Target, the probable GTP-binding protein EngB from the Patescibacteria group: MRIESAIFRKGIRGNDNILFEEKPQVAFVGRSNVGKSSLMNCLLNRNDLVKSGKMPGKTREINFFLVNGKILFVDLPGYGYANLPIDVREQLVRMIQWYFFQKVFKRKAVLVLDAKVGPNDMDIEMYRILREQREEVIIVANKIDTLNQKEKNQQIKMISEKMPGAEIIPCSAKTKEGRDLILKRIFS

Starting minibinder, 68 residues: ETRLERFLRVYERLLRVMGFTDPEEIAILMAAYRGLMERRGSVDAVAGDESDPEFARLYREARRAAAQ

Structure prediction before any mutation:
């Protein structure tokens, strides 16, 4: 799949007509430090279209990007950063949960992990909730450029054991390893 | 199970995983959020903005009720 255009459409905090457009949505979720914004920019061949906040949890909007005039990339707020106040963490989870409870035309969820760190309990629970809601979930294990081949194999196996049934794509936003496989999978 | 009931069940699970361990605080949050969703007639967007006055009011009401 070739990316020919990518533009920011809008940020939302609640009901908006963009949710009900007849365009497939690809929603990106993950902890604040997994490199989700860098991954999205890598997929879109952009350097700074998807903004990363200086402090995790500072941006409290769901941001929509129109790709090739046909597909919406959805940037959800990062979750699970342990240094955020508990009330801020609750607000972020409310937004993520709310989004996935909206009935949209068609949706795929991309759950982004840091391959070196692996999933925590929040990542595992997010995966379970999405599967229970019958969302199509793809796990992207980012930052594999920090691992040798033995470590990559070990981490992918561990992620698979902790998230049974998961489709896992290893990647690096830095080297672009796995980029084309991710694009093929999310546009299929 | 209604869509509201399912939403609230999932919300409670996420609260617990986020580290909310005090049953009273969870109950306060659940009551405030139920009230918000009932007033809006569906599962609506909950602003990520801490200044949402309707949620803040419902939370304060639930907290006061729990203190009695």
């Amino acid at each position: 799949m070739r990316i020919e255009s990518a533009i920011f459409r809008k940020g939302i905090r609640g009901n908006d007509n963009i949710l009900f457009e007849e365009k497939p949505q690809v929603a990106f979720v993950g902890r604040s430090n997994v490199g989700k914004s860098s991954l999205m920019n890598c997929l879109l061949n952009r350097n700074d279209l998807v903004k990363s906040g200086k402090m995790p949890g500072k941006t409290r909007e769901i941001n929509f990007f129109l790709v090739n005039g046909k597909i919406l990339f959805v940037d959800l707020p990062g979750y699970g950063y342990a240094n955020l106040p508990i009330d801020v963490r609750e607000q972020l989870v409310r937004m993520i949960q709310w989004y996935f409870f909206q009935k949209v035309f068609k949706r795929k969820a991309v759950l982004v992990l840091d391959a070196k760190v692996g999933p925590n309990d929040m990542d595992i629970e997010m995966y379970r909730i999405l599967r229970e809601q019958r969302e199509e979930v793809i796990i992207v294990a980012n930052k594999i450029d920090t691992l040798n081949q033995k470590e990559k194999n070990q981490q992918i196996k561990m992620i698979s054991e902790k998230m049974p049934g998961a489709e896992i794509i290893p990647c690096s936003a830095k080297t672009k390893e796995g980029r084309d496989l991710i694009l093929k999978r999310i546009f299929s | 199970e209604t869509r509201l009931e399912r939403f609230l069940r999932v919300y409670e699970r996420l609260l617990r995983v986020m580290g909310f361990t005090d049953p009273e605080e969870i109950a306060i949050l659940m009551a405030a959020y139920r009230g918000l969703m009932e007033r809006r007639g569906s599962v609506d967007a909950v602003a990520g903005d801490e200044s949402d006055p309707e949620f803040a009011r419902l939370y304060r009401e639930a907290r006061r009720a729990a203190a009695q």

The site centers on the target's helix from I86 to F101, with a neighboring helix carrying M122, E125, I129 and E132. The binder's first helix lays F7, V10, L14, V17 and M18 across this surface, while Y33, V46 and F55 meet target R94. Below, residues numbered above 68 belong to the target, and lower numbers to the binder unless labeled otherwise. All structures and binding changes come from a model's assessment of each variant's interface, not from measurement.

## Design 1: positions 3 and 13

R3->W with R13->H leaves predicted binding about the same. W3 loses the arginine's hydrogen bond to the F101 backbone and only grazes that residue. H13 trades salt bridges to E125 and E132 for a hydrogen bond to E125 and packing on I129. Neither arginine appears essential, and the starting sequence remains the parent sequence.

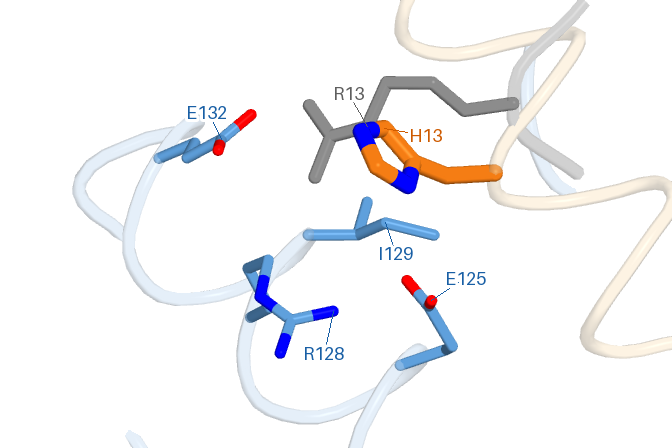
R13->H near target E125, I129 and E132, with the old side chain gray, the new one orange and target residues blue. In every panel, a dashed line is a polar contact in that particular model; the text follows the consensus of the predictions, so the two can differ.

## Design 2: position 45

A45->D makes no real difference to predicted binding. The loop alanine rests against W98, whereas the aspartate, probably better suited to water, finds no lasting partner. That small contact seems dispensable, and the parent sequence stays.

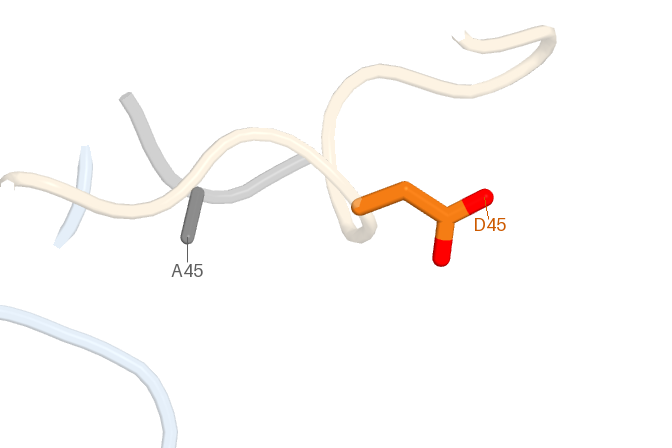
A45->D, with the old binder laid onto the new pose and no target residue near enough to draw.

## Design 3: positions 3 and 45

Pairing R3->E with A45->D is predicted to bind about as well as the parent sequence. E3 gives up the bond to the F101 backbone, and D45 exchanges W98 packing for a hydrogen bond to target N15. Even reversing the charge at position 3 is tolerated here. Neither substitution is kept.

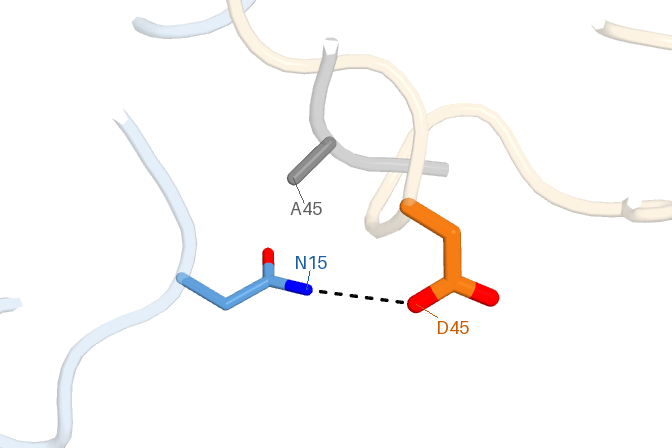
A45->D beside target N15, with the old binder laid onto the new pose.

## Design 4: position 46

With V46->E, expected affinity is essentially unchanged. Valine packs against R94, but the glutamate forms no salt bridge with it and merely brushes W98. Placing an opposite charge nearby does not guarantee an ion pair. The parent sequence stands.

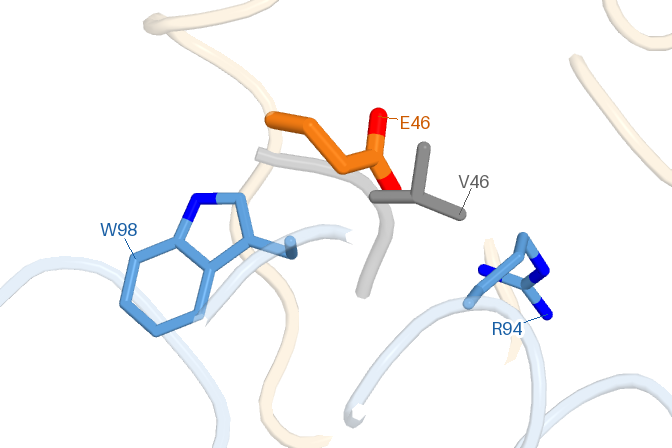
V46->E near target R94 and W98, with the old binder laid onto the new pose.

## Design 5: positions 11 and 14

Predicted binding is weaker with Y11->F and L14->V. F11 packs on E90, R94 and Q97 but lacks the hydroxyl that bonds to E90. The shorter V14 touches V93 and M122 and no longer reaches Q97 or I129. Either the lost bond or poorer hydrophobic filling could be responsible, and both substitutions are dropped.

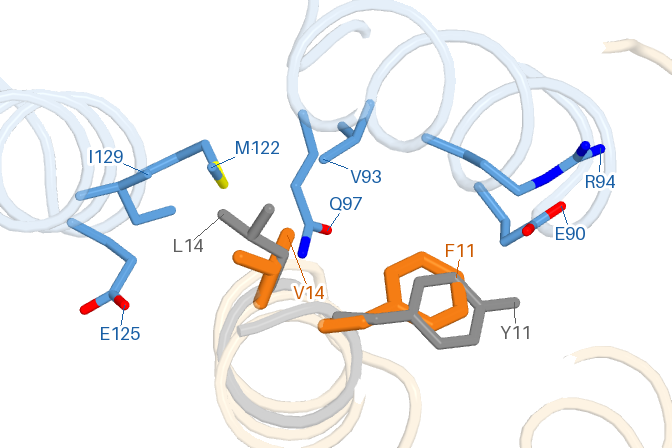
Y11->F and L14->V among target E90, V93, R94, Q97, M122 and I129.

## Design 6: positions 43 and 48

V43->L and G48->Y together have little effect on predicted binding. L43, like the valine, only skims the target around W98. Y48 adds packing on Q91 and M95, while A45 loses its W98 contact. The extra bulk brings no net gain, so the parent sequence is retained.

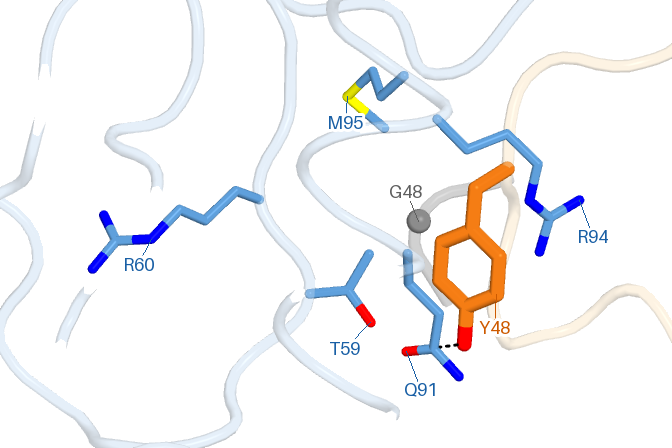
G48->Y near target Q91, R94 and M95.

## Design 7: positions 7 and 15

The design with F7->Y and L15->I is predicted to bind much as before. Y7 keeps the backbone hydrogen bond to Q97 and the packing on F101, but no longer packs on Q97 or W98. Position 15 shifts from E90 to the more hydrophobic V93. These conservative substitutions are not carried forward.

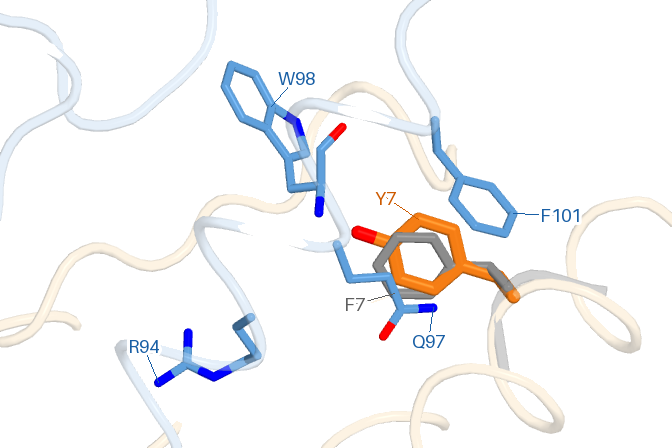
F7->Y beside target Q97, W98 and F101.

## Design 8: position 7

F7->H is expected to enhance affinity. Histidine preserves the backbone bond to Q97 and the F101 contact while giving up packing on Q97 and W98. Y11 now packs on Q97 and bonds to it through the backbone, and L14 moves from V93 to I96, although R3 loses its bond to F101. The smaller, polar ring may let the helix settle more comfortably around Q97. This design becomes the parent sequence.

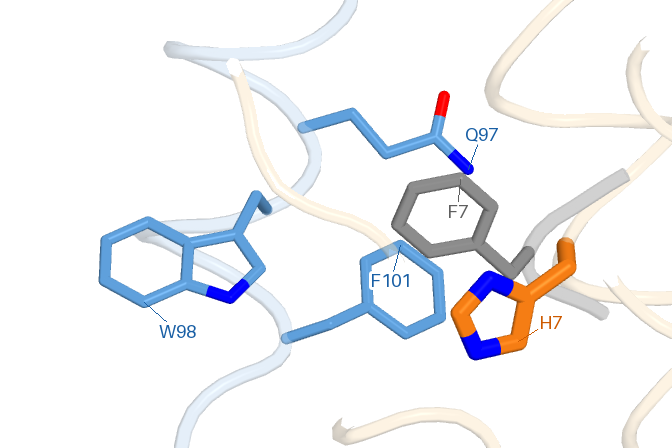
F7->H beside target Q97, W98 and F101.

## Design 9: positions 33 and 48

Combining Y33->H with G48->L leaves expected affinity near that of the new parent sequence. H33 packs on R94 but loses the tyrosine's hydrogen bond to Q97. L48 packs on Q91, R94 and target R13, also pairing with the latter's backbone, while Y11 loses its Q97 contacts. Gains and losses may cancel, and neither substitution is kept.

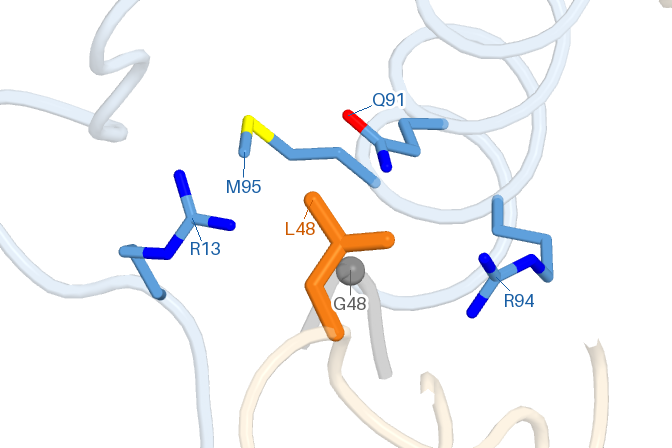
G48->L among target R13, Q91, R94 and M95.

## Design 10: positions 25 and 44

E25->I with D44->Y is predicted to bind far worse. In the parent sequence, E25 packs on I86 and D44 lies at the fringe, near W98 and target N15. The variant has no reliable docked position, so contacts cannot explain the loss or assign it to one substitution. Both replace an acid with a largely hydrophobic side chain, and both are discarded.

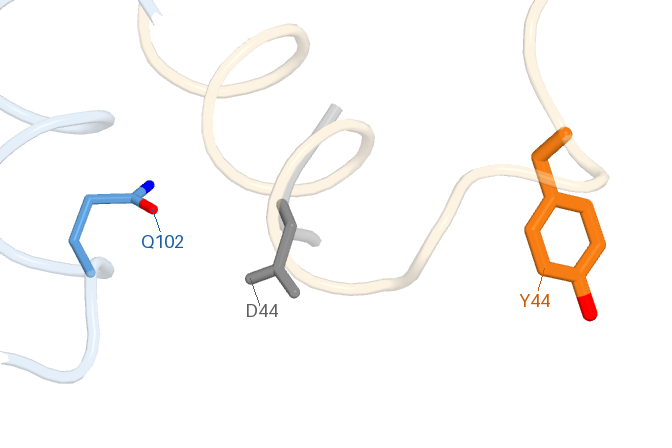
D44->Y near target Q102, with the variant laid onto the earlier design's pose.

## Design 11: position 18

M18->Q produces no clear change in predicted binding. Glutamine has a similar reach to methionine, keeps the packing on Y79, L92 and V93, and adds a hydrogen bond to the G80 backbone. That bond may just offset the cost of burying an amide. The parent sequence keeps M18.

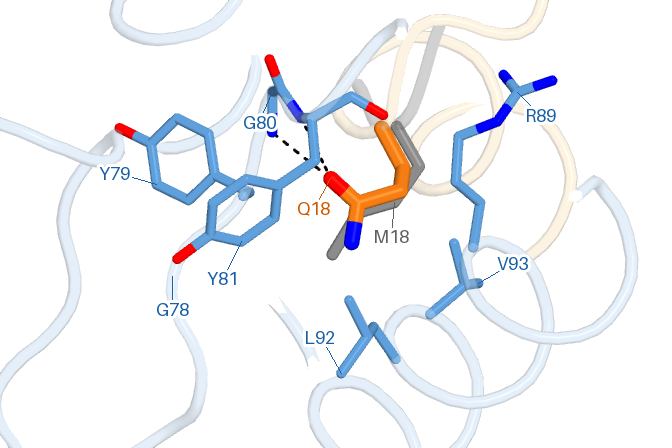
M18->Q among target Y79, G80, R89, L92 and V93.

## Design 12: position 7

Predicted binding is weaker after H7->Y. Tyrosine retains the backbone bond and F101 contact and adds packing on Q97. However, Y11 stops packing on Q97, Y33 loses its hydrogen bond to it, and L14 leaves I96. As with phenylalanine, a larger ring seems to hinder the fit of neighboring residues. H7 stays.

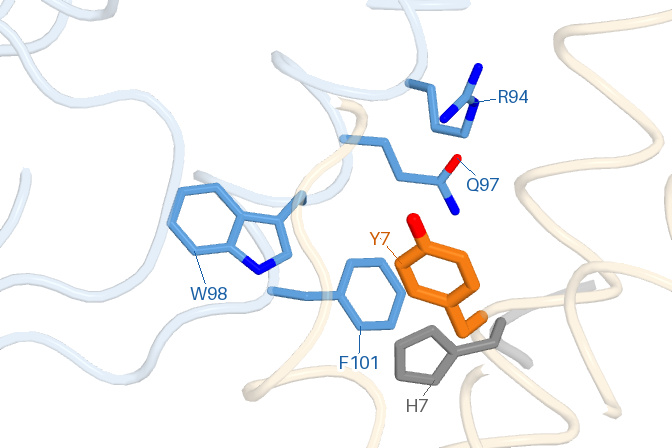
H7->Y beside target Q97, W98 and F101.

## Design 13: positions 13 and 43

The binder with R13->A and V43->G is predicted to bind better. A13 still packs on E125 and I129, without the salt bridges to E125 and E132, and G43 only grazes W98. Elsewhere, Y11 and Y33 gain packing on R94, and the V46 backbone bonds to it. Glycine may free the loop to approach, or alanine may ease the helix's fit, but the two effects cannot be separated. Both substitutions enter the parent sequence.

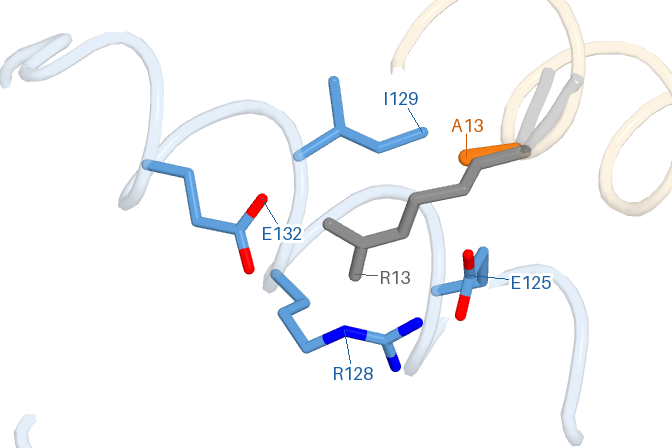
Binder R13->A facing target E125, I129 and E132.

## Design 14: positions 18 and 46

M18->Q plus V46->L is expected to reduce affinity. Q18 bonds to the G78 and G80 backbones but stops packing on R89. L46 loses the backbone bond to R94, which also loses Y11 packing and a hydrogen bond from S51. Since M18->Q alone was neutral on the previous parent sequence, the loop substitution is the likelier cause, though it is not isolated. Neither is kept.

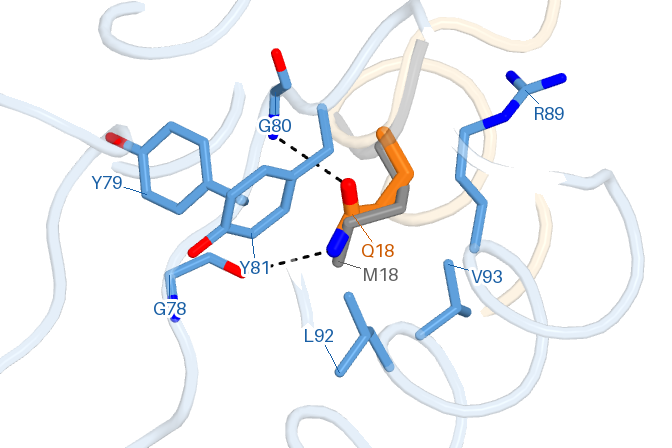
M18->Q among target G78, Y79, G80, R89, L92 and V93.

## Design 15: position 47

A47->V is predicted to bind worse. Alanine packs on W98, whereas valine sits against M95. The V46 and S51 hydrogen bonds to R94 disappear, as does the backbone pairing of G48 with target R13. The branched side chain probably displaces a closely fitted loop, and A47 is retained.

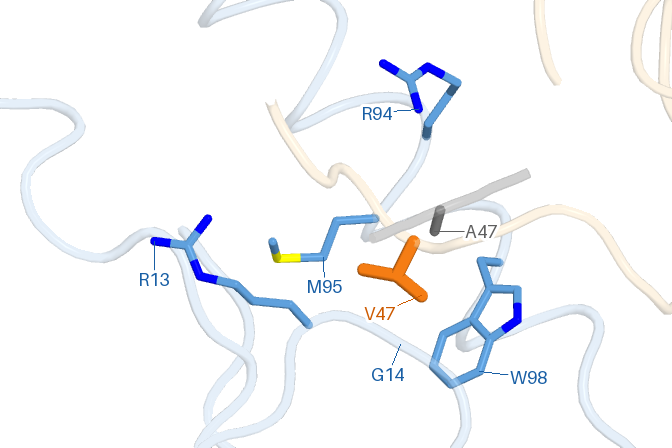
A47->V near target R13, R94, M95 and W98.

## Design 16: positions 18 and 47

With M18->Q and A47->V together, predicted binding is weaker. Q18 again bonds to the G80 backbone and loses R89 packing. V47 leaves W98 for M95 and target R13, and the bond from S51 to R94 is lost. The valine alone is already unfavorable, and glutamine does not rescue it. The parent sequence is unchanged.

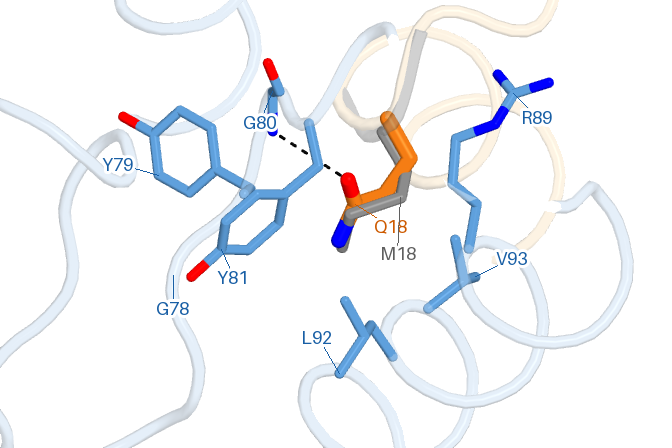
M18->Q among target Y79, G80, R89, L92 and V93.

## What the predictions favor

The best sequence is design 13, which carries F7->H, R13->A and V43->G: ETRLERHLRVYEALLRVMGFTDPEEIAILMAAYRGLMERRGSGDAVAGDESDPEFARLYREARRAAAQ

Its modelled interface is confident, and it is predicted to bind far better than the start.

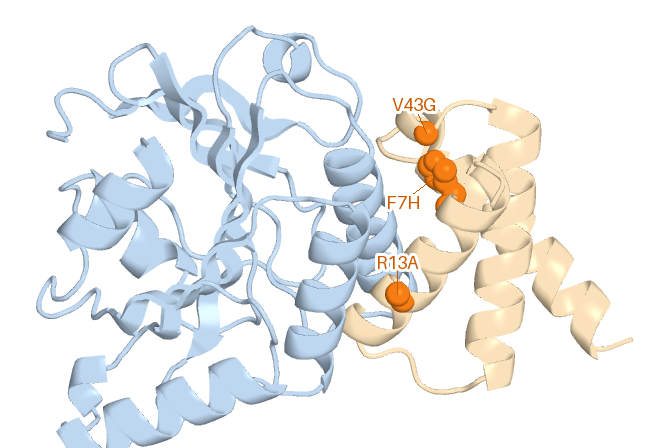
The final complex, with the target pale blue, the binder pale orange and side chains that differ from the start as orange spheres.

The predictions favor a first helix that presents hydrophobic side chains: V10 toward F101, L14 toward I96, M126 and I129, V17 toward Y79, and M18 toward L92 and V93. Position 18 also tolerates glutamine, at least in one background. At position 7, histidine is preferred to the larger aromatic rings, touching F101 and hydrogen bonding to Q97. Y11 and Y33 combine packing on R94 with hydrogen bonds to E90 and Q97. Alanine suffices at position 13, where salt bridges appear unnecessary.

The loop is favored with small residues, G43 and A47, in an arrangement where the V46 backbone, S51 and D52 engage R94 while G48 and D49 hold target R13. The changes to avoid are a larger ring at 7, valine at 47, and three pairs whose members' shares remain uncertain: Y11->F with L14->V, M18->Q with V46->L, and above all E25->I with D44->Y.